# Antibody Fv variants against an IS3/IS911 family transposase

The site on this IS3/IS911 family transposase posed a largely polar problem: its helices and loops mixed acidic and basic side chains with exposed backbone and few hydrophobic groups. A binder covering such a surface has to replace the hydrogen bonds that water would otherwise supply.

Target: MNKKVTKFSPEVRERAVRLVREQRSEHPSMWAAVESIAPMIGCTPQTLHEWVKRDQVDHGERDGVTSDERERLKALEREVKELRRANEILKVASAFFAQAELDRRFKS

Starting Fv: VH: QVQLVQSGAEVKKPGASVKVSCKASGYTFTVNDINWVRQAPGQGLEWMGWIIPYDGKTNYAQKVQGRVTMTADTSTSTAYMDLRSLRSDDTAVYYCARLNDNDTPTITIALDVWGQGTTVTVSS VL: DIVMTQTPLSLSVTPGQPASISCKSSQSLVRSNGKSYLYWYLQKPGQPPQLLIYEVSNRFSGVPDRFSGSGSGTDFTLKISRVEAEDVGIYYCMQLFQNPLTFGQGTKVEIK

The predicted pose of the binder on its target:
Amino acid sequence: MNKKVTKFSPEVRERAVRLVREQRSEHPSMWAAVESIAPMIGCTPQTLHEWVKRDQVDHGERDGVTSDERERLKALEREVKELRRANEILKVASAFFAQAELDRRFKS
Amino acid sequence: QVQLVQSGAEVKKPGASVKVSCKASGYTFTVNDINWVRQAPGQGLEWMGWIIPYDGKTNYAQKVQGRVTMTADTSTSTAYMDLRSLRSDDTAVYYCARLNDNDTPTITIALDVWGQGTTVTVSS
Amino acid sequence: DIVMTQTPLSLSVTPGQPASISCKSSQSLVRSNGKSYLYWYLQKPGQPPQLLIYEVSNRFSGVPDRFSGSGSGTDFTLKISRVEAEDVGIYYCMQLFQNPLTFGQGTKVEIK
């Protein structure tokens, strides 16, 4: 793992979200809890709040695209791109073979 | 539109229990706390507690601690407040209200939507 | 518990004249982001409370611009620049700084 690639590890993010959930009942709102905890983690309150919202989506507590659904969408997008590329290659190859076959028939 | 609709008026005797319902619609029920606030006749507003619907965690006002249980049924988007061992000074209008702190980053709008209120009368 | 103290508790106003309500908290409502978590509500006769002002000075959706809030720390003020008949009711301040949530005693505003 490169520090520039992942500023906060998945383990740190998970622990941060767990702290918010554990301490939530001591605060009057989710935002109050996030503002209290974010400095302890070294992230902005906005960043920690986003981690909490992602966790809520992933656990079915909030509407949205889950992390698993996001990964599936990315995989499908990659697959579509490769299938389109393959289709273009097949189109060119088919035209090439058709021309080659015509040339062979007429030279004989 | 966001709405909180409460159950109807109740008349109870001292020592009984009351369970008030608060049905939410128009938003994702699980992401916003439900607060309960009561108002005795001619008096101000008194916070009773809140519940977090997604995990059932609660915080209760000390005055009602031990007599109140707040629950949420996420399948019906309904919050409940059960107050036991009723006394005459529990006579009040009971409101549920949504805490809005998730719509806009960094902004806490607080109790933005209130139910219509449920009158609970405790009389001998 | 944070005690919220409103003054005056009752206010009789000639239509079209300004009104001012003070709310003082027993401790600071300021968090590290510099915001104070102070809110104003109006309860019209026979109705549940309705939000007027959030985070000291921001008008909630649909609230007329004759309502304004100001203050910081422990001292807060709600002003109505020109009181109208529909503004009658009881005004409450509330803090969302810590549990338990607490309200001021209420200020009854009426037209004379």
């Amino acid at each position: 793992m490169n520090k520039k690639v992942t500023k906060f590890s998945p383990e740190v993010r998970e622990r941060a979200v767990r702290l918010v959930r554990e301490q939530r009942s001591e605060h009057p709102s989710m935002w109050a809890a996030v503002e209290s905890i974010a400095p302890m983690i070294g992230c902005t309150p906005q960043t920690l709040h986003e981690w909490v919202k992602r966790d809520q989506v992933d656990h079915g507590e909030r509407d949205g695209v889950t992390s698993d659904e996001r990964e599936r969408l990315k995989a499908l997008e990659r697959e579509v791109k490769e299938l389109r590329r393959a289709n273009e290659i097949l189109k060119v190859a088919s035209a090439f073979f058709a021309q080659a076959e015509l040339d062979r028939r007429f030279k004989s | 539109q966001v709405q909180l609709v409460q159950s109807g008026a109740e008349v109870k005797k001292p020592g009984a229990s009351v369970k008030v319902s608060c049905k939410a619609s128009g938003y994702t029920f699980t992401v916003n706390d439900i607060n309960w606030v009561r108002q005795a006749p001619g008096q101000g507003l008194e916070w009773m507690g809140w519940i977090i619907p997604y995990d059932g965690k609660t915080n209760y006002a000390q005055k009602v601690q031990g007599r109140v249980t707040m629950t949420a049924d996420t399948s019906t988007s309904t919050a409940y407040m059960d107050l036991r061992s009723l006394r005459s000074d529990d006579t009040a209008v009971y409101y549920c209200a949504r805490l809005n702190d998730n719509d806009t980053p960094t902004i806490t709008i607080a109790l933005d939507v209130w139910g219509q209120g449920t009158t609970v009368t405790v009389s001998s | 518990d944070i005690v919220m103290t409103q003054t005056p508790l009752s206010l009789s106003v000639t239509p079209g004249q300004p009104a001012s309500i003070s709310c003082k908290s027993s401790q600071s409502l300021v968090r590290s982001n510099g915001k104070s978590y102070l809110y104003w509500y109006l309860q019209k006769p026979g109705q549940p409370p309705q939000l007027l002002i959030y985070e000291v000075s921001n008008r909630f959706s649909g609230v007329p611009d004759r309502f304004s809030g100001s203050g910081s720390g422990t001292d807060f003020t709600l002003k109505i620049s020109r009181v109208e008949a529909e503004d009658v009711g009881i005004y409450y301040c509330m803090q969302l700084f810590q549990n338990p949530l607490t309200f001021g005693q209420g200020t009854k505003v009426e037209i004379k």

All structures and effects on binding described here came from a prediction model, not from experiments. Residues were numbered sequentially along each chain, not by an antibody scheme. Each variant was built on and compared with the baseline, the best design up to that point.

1. Light-chain phenylalanine 97, which grazed target Pro28, was changed to valine. The substitution was predicted to be tolerated, and the baseline stayed. Valine made the same marginal contact, suggesting that the ring had added little.

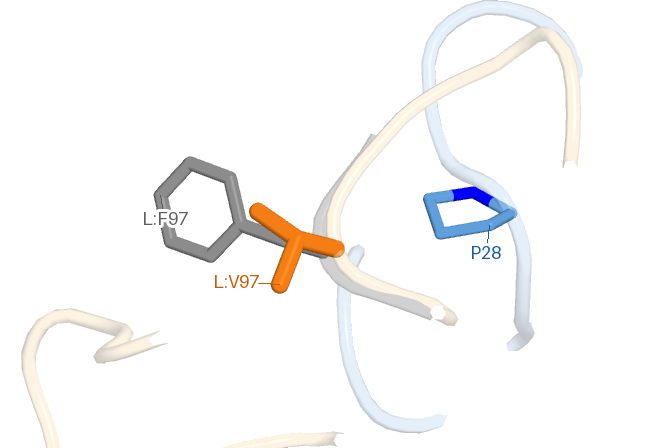
Light-chain phenylalanine 97 to valine beside target Pro28, with the old side chain gray, the new one orange and the target blue. Dashes in these pictures mark polar contacts in a single prediction; some don't hold up in repeat predictions, and the text doesn't count them.

2. Light-chain arginine 31, which rested against target Ala32, was changed to isoleucine. The modelled interaction held steady, and arginine was retained. Isoleucine only brushed target Glu35, so the Ala32 contact appeared dispensable.

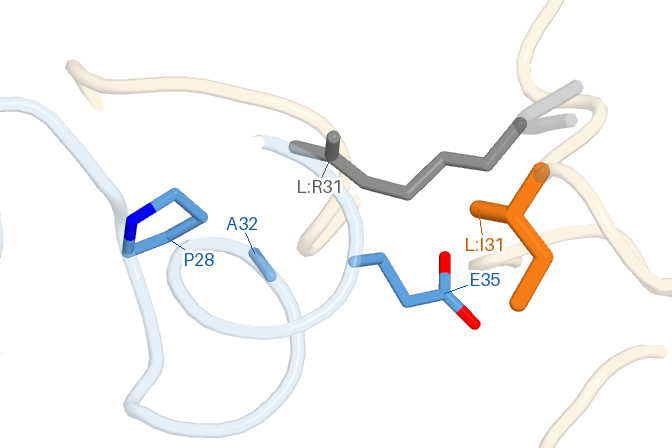
Light-chain arginine 31 to isoleucine, with target Pro28, Ala32 and Glu35.

3. Heavy-chain tyrosine 54, lying against target Arg21 and Glu61, was changed to glutamine. Predicted binding was about the same, leaving the baseline in place. Glutamine kept the Glu61 contact and hydrogen-bonded to target Gln56, perhaps offsetting the loss of the ring.

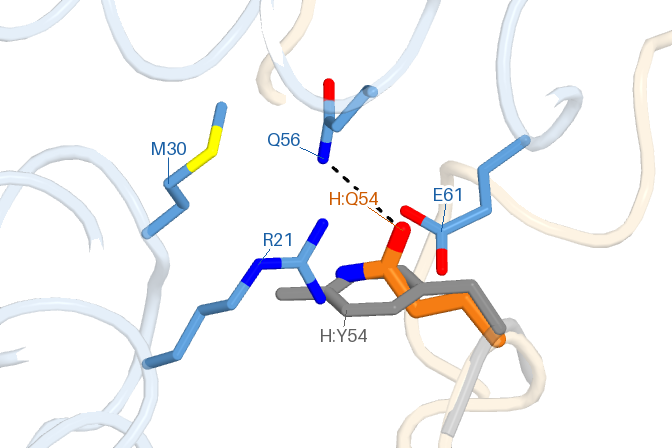
Heavy-chain tyrosine 54 to glutamine, with target Arg21, Gln56 and Glu61.

4. Heavy-chain aspartate 101 in CDR-H3 was changed to glutamate. Aspartate had touched target Ser29 and hydrogen-bonded to the Met30 backbone. The modelled interaction got stronger, and this variant became the baseline. Glutamate lay along target Ser29, Met30 and Trp31, bonding to the backbone of the latter two. Its extra methylene probably brought the carboxylate within better reach of the amide groups left unpaired at the start of a helix. Elsewhere, heavy-chain Tyr54 gained a hydrogen bond to target Glu61.

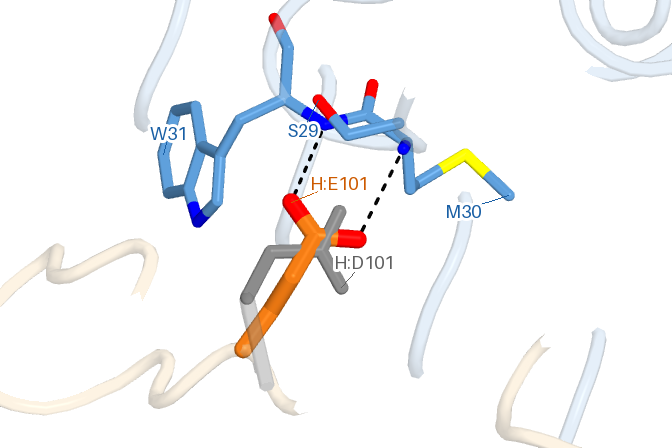
Heavy-chain aspartate 101 to glutamate, with target Ser29, Met30 and Trp31.

5. Heavy-chain threonine 28, hydrogen-bonded to target Asp63, was changed to isoleucine. This was predicted to be severely damaging and was discarded. Isoleucine leaned on target Glu61 and Arg62, while heavy-chain Thr30 and Lys57 lost their bonds to the target backbone at Glu61 and Arg21. Replacing a hydroxyl with hydrocarbon beside this charged loop may have shifted the binder as a whole.

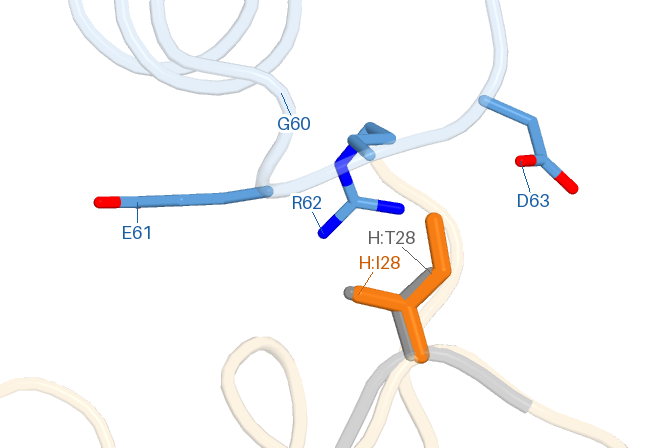
Heavy-chain threonine 28 to isoleucine near target Glu61, Arg62 and Asp63, with the old binder overlaid on the new pose.

6. Two heavy-chain substitutions came together: aspartate 33 to glutamate and glutamate 101 to serine. The first position had formed a salt bridge with target Arg24, and the second had held the target backbone at Met30 and Trp31. The modelled interaction got weaker, and neither was kept. Glu33 preserved the salt bridge, but Ser101 made only faint contacts. Serine's short reach was a plausible cause, although neither substitution was tested alone.

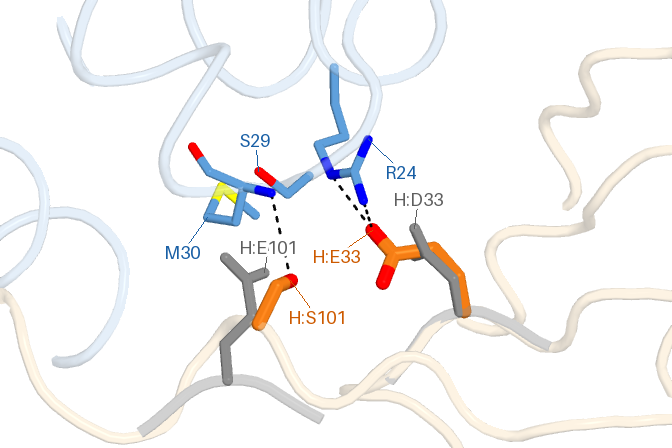
Heavy-chain aspartate 33 to glutamate and glutamate 101 to serine near target Arg24, Ser29 and Met30, with the old binder overlaid on the new pose.

7. Heavy-chain leucine 99 to threonine was paired with light-chain serine 36 to threonine. The leucine had touched target Ser29, while the serine had no lasting contact. The pair was predicted to be tolerated but was not adopted. Neither threonine engaged the target consistently, which suggested that the leucine contact was minor.

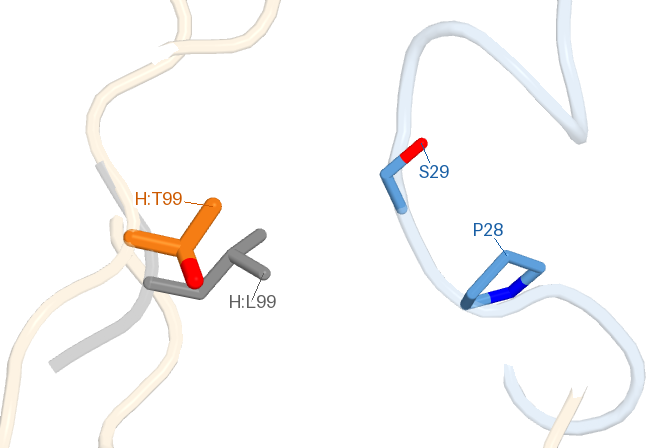
Heavy-chain leucine 99 to threonine, with target Pro28 and Ser29.

8. Heavy-chain tyrosine 54 to glutamine was combined with heavy-chain glutamate 101 to phenylalanine. Tyrosine had bonded to target Glu61, and glutamate to the target's Met30 and Trp31 backbone. The combination was predicted to be damaging and was dropped. Glutamine made only glancing contacts, and phenylalanine met target Trp31 and His49 without backbone bonds. Losing those bonds was the likelier cause, since glutamine alone had been neutral on the earlier baseline.

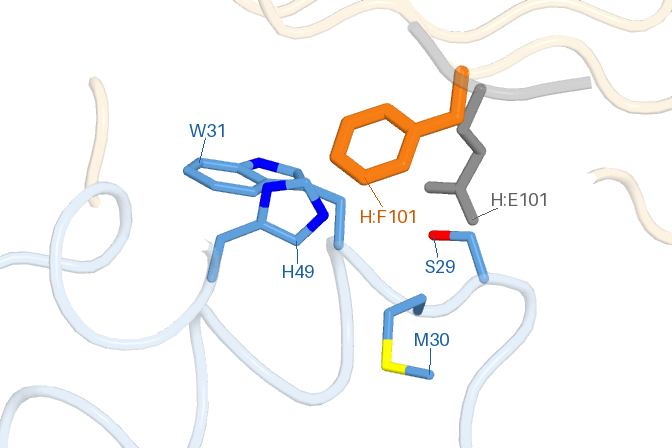
Heavy-chain glutamate 101 to phenylalanine, with target Met30, Trp31 and His49.

9. Heavy-chain asparagine 59, bonded to the backbone of target Ser25, was changed to tyrosine. Little changed in the modelled interaction's strength, so asparagine stayed. Tyrosine merely skimmed Ser25, implying that this hydrogen bond was not essential.

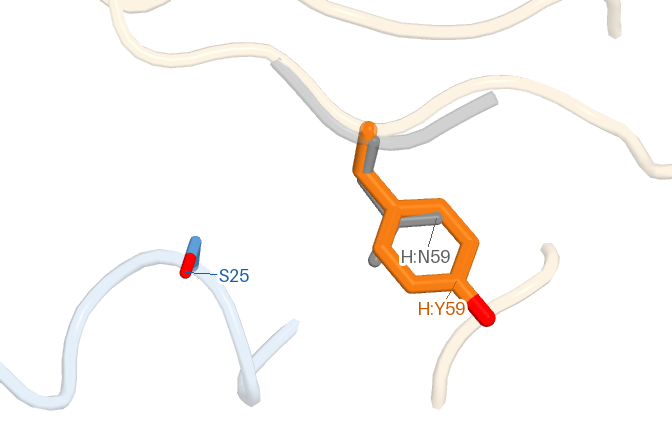
Heavy-chain asparagine 59 to tyrosine, with target Ser25.

10. This variant changed heavy-chain tryptophan 50 to histidine and heavy-chain tyrosine 54 to phenylalanine. Tryptophan had rested on target Ser25, and tyrosine had touched and hydrogen-bonded to target Glu61. The pair was predicted to be advantageous and entered the baseline. Histidine kept the Ser25 contact and bonded to its backbone, as heavy-chain Asn59 lost its own bond there. Phenylalanine lay against target His59 and Glu61. A smaller polar ring may have suited Ser25, and a ring without a hydroxyl may have settled more easily beside His59, but their contributions could not be separated.

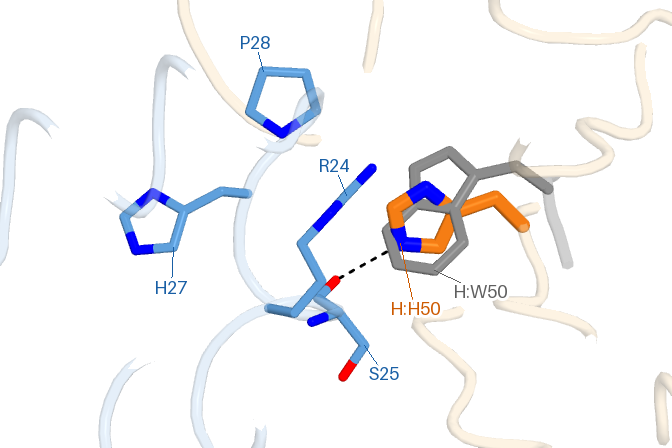
Heavy-chain tryptophan 50 to histidine, with target Arg24, Ser25, His27 and Pro28.

11. Heavy-chain leucine 99, still against target Ser29, was changed to valine. The prediction was neutral, and the baseline stood. Valine only grazed target Pro28, again suggesting that this position contributed little.

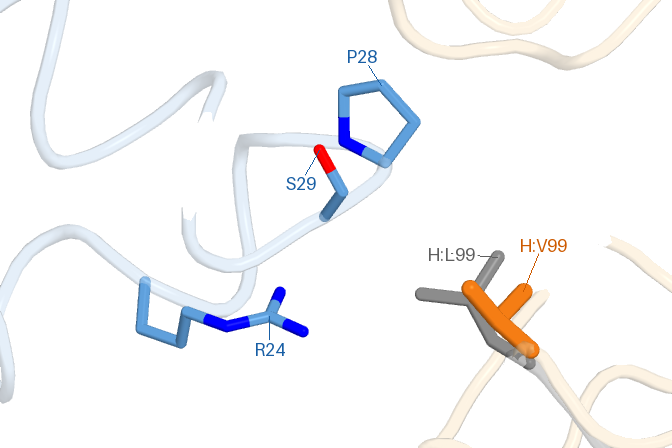
Heavy-chain leucine 99 to valine, with target Arg24, Pro28 and Ser29.

12. Heavy-chain valine 31 to lysine accompanied light-chain glutamine 98 to valine. The original valine had contacted target Arg62, and the glutamine had brushed target Pro28. Together they were predicted to be tolerated, and neither was carried forward. Lysine found no stable partner, and the new valine remained peripheral. Heavy-chain Glu101 gained a salt bridge to target Arg24, possibly balancing the loss of its bond to target Trp31 and of the bond from heavy-chain Thr30 to target Glu61.

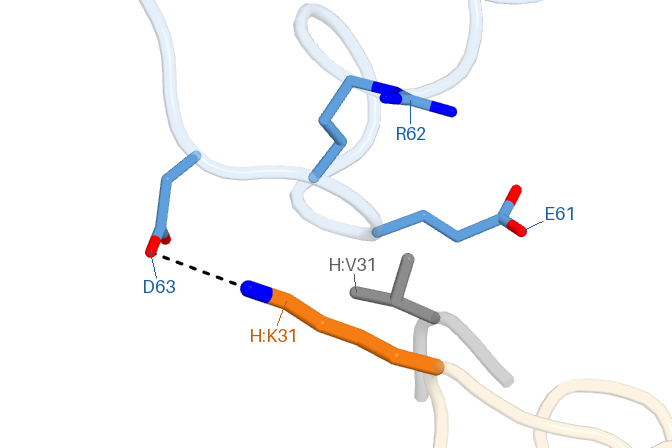
Heavy-chain valine 31 to lysine, with target Glu61, Arg62 and Asp63.

13. Heavy-chain phenylalanine 54 to tyrosine was joined by heavy-chain glutamate 101 to phenylalanine. The old ring had touched target His59 and Glu61, and glutamate had bonded to the target's Met30 and Trp31 backbone. The modelled interaction weakened, so the baseline was kept. Tyrosine retained only the Glu61 contact, and Phe101 had no consistent partner. Though not isolated, the loss of the carboxylate again offered a likely explanation.

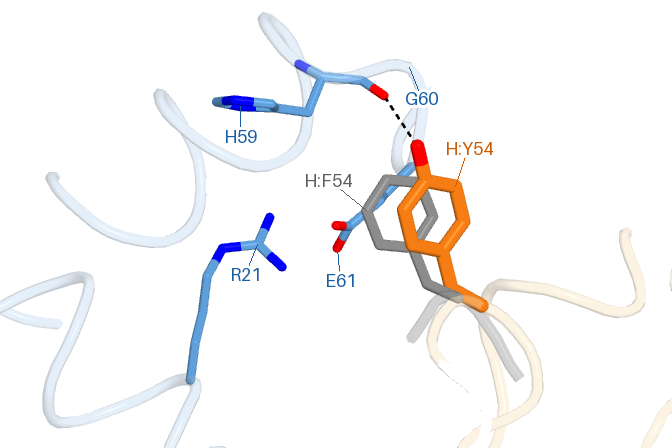
Heavy-chain phenylalanine 54 to tyrosine, with target Arg21, His59 and Glu61.

14. The substitutions were heavy-chain threonine 30 to phenylalanine and heavy-chain lysine 57 to asparagine. Threonine had bonded to the backbone of target Glu61, while lysine had skimmed target Arg21, Glu22 and Ser25. Predicted to be damaging, the pair was set aside. Phenylalanine made no lasting contact, and asparagine stayed marginal. The threonine bond had vanished without a net penalty in variant 12, so the contacts did not fully explain this result.

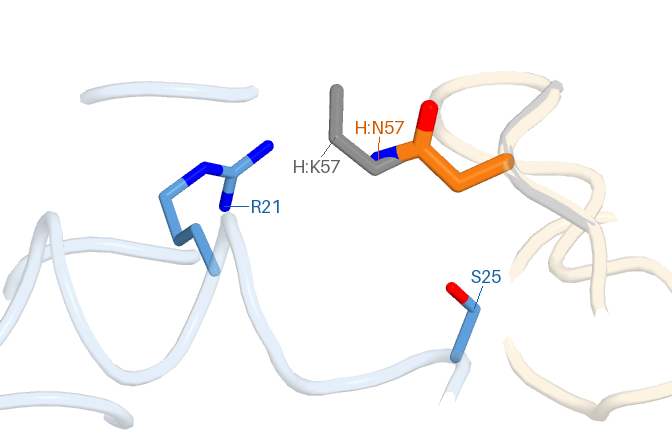
Heavy-chain lysine 57 to asparagine near target Arg21 and Ser25, with the old binder overlaid on the new pose.

15. Heavy-chain aspartate 103 to histidine came with heavy-chain threonine 104 to glutamine. Aspartate had touched target His49 and Lys53 and formed a salt bridge with Arg62, while threonine had grazed Lys53. The modelled interaction was about as strong as before, and the baseline remained. Histidine hydrogen-bonded to target His49 and Arg62, plausibly compensating for the salt bridge, and glutamine stayed at the fringe.

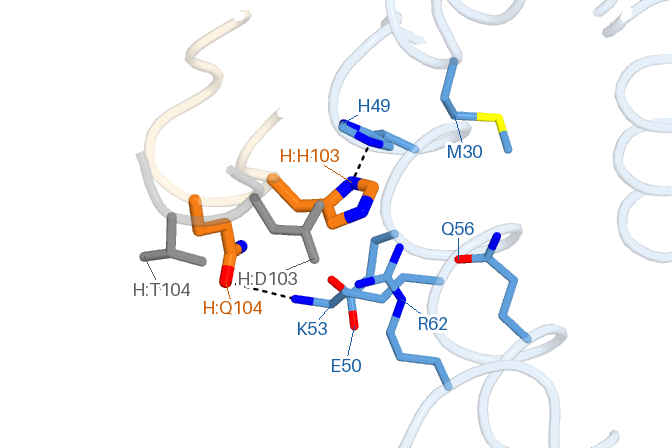
Heavy-chain aspartate 103 to histidine and threonine 104 to glutamine, with target His49, Glu50, Lys53 and Arg62.

16. Light-chain arginine 31, by now touching target Ala32 and salt-bridged to Glu35, was changed to leucine. This was predicted to be tolerated and did not displace the baseline. Leucine rested against Glu35. The salt bridge may have been worth little, as is common for exposed ion pairs.

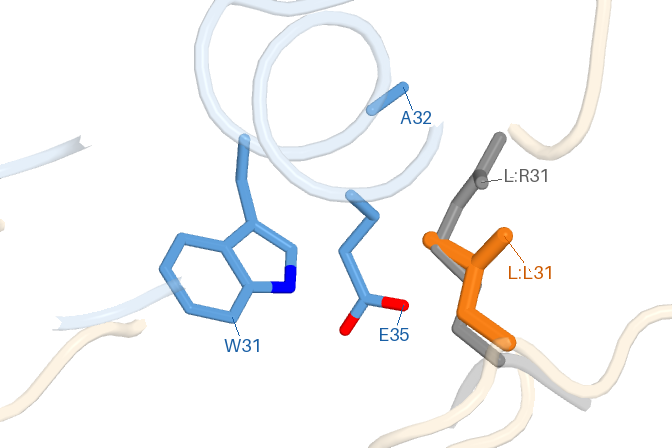
Light-chain arginine 31 to leucine, with target Trp31, Ala32 and Glu35.

The best design was variant 10, carrying three heavy-chain substitutions: tryptophan 50 to histidine, tyrosine 54 to phenylalanine and aspartate 101 to glutamate. Its modelled interaction was far stronger than that of the starting Fv, although the interface was predicted with only moderate confidence.

Final Fv: VH: QVQLVQSGAEVKKPGASVKVSCKASGYTFTVNDINWVRQAPGQGLEWMGHIIPFDGKTNYAQKVQGRVTMTADTSTSTAYMDLRSLRSDDTAVYYCARLNENDTPTITIALDVWGQGTTVTVSS VL: DIVMTQTPLSLSVTPGQPASISCKSSQSLVRSNGKSYLYWYLQKPGQPPQLLIYEVSNRFSGVPDRFSGSGSGTDFTLKISRVEAEDVGIYYCMQLFQNPLTFGQGTKVEIK

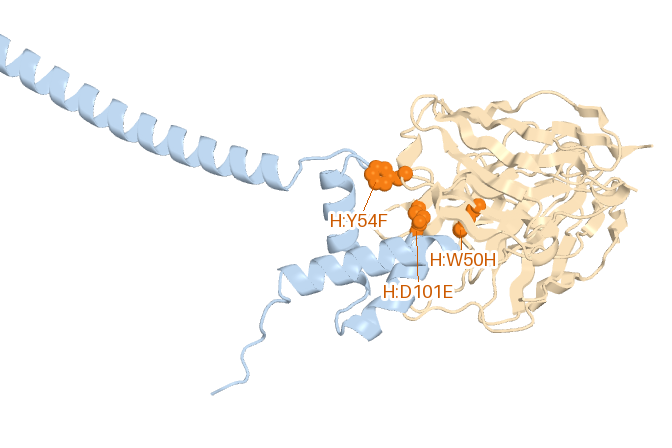
The final complex, with the target pale blue, the binder pale orange and side chains that differ from the start as orange spheres.

Against this target, the predictions most clearly favored glutamate at heavy-chain position 101, an acceptor long enough to reach the target backbone at Met30 and Trp31. They also favored, as a pair, heavy-chain His50 bonding to the target's Ser25 backbone and heavy-chain Phe54 lying against target His59 and Glu61. Around these, heavy-chain Asp33 and Asp103 paired with target Arg24 and Arg62, and light-chain Asn99 bonded to the target backbone, though none was shown to be indispensable. Heavy-chain positions 59 and 99 and light-chain positions 31 and 97 accepted substitutions without predicted gain.

The predictions favored keeping a small hydroxyl side chain at heavy-chain position 28, where isoleucine caused the largest setback. With less certainty, because the substitutions came in pairs, they argued against serine or phenylalanine at heavy-chain position 101 and against combining heavy-chain Phe30 with Asn57.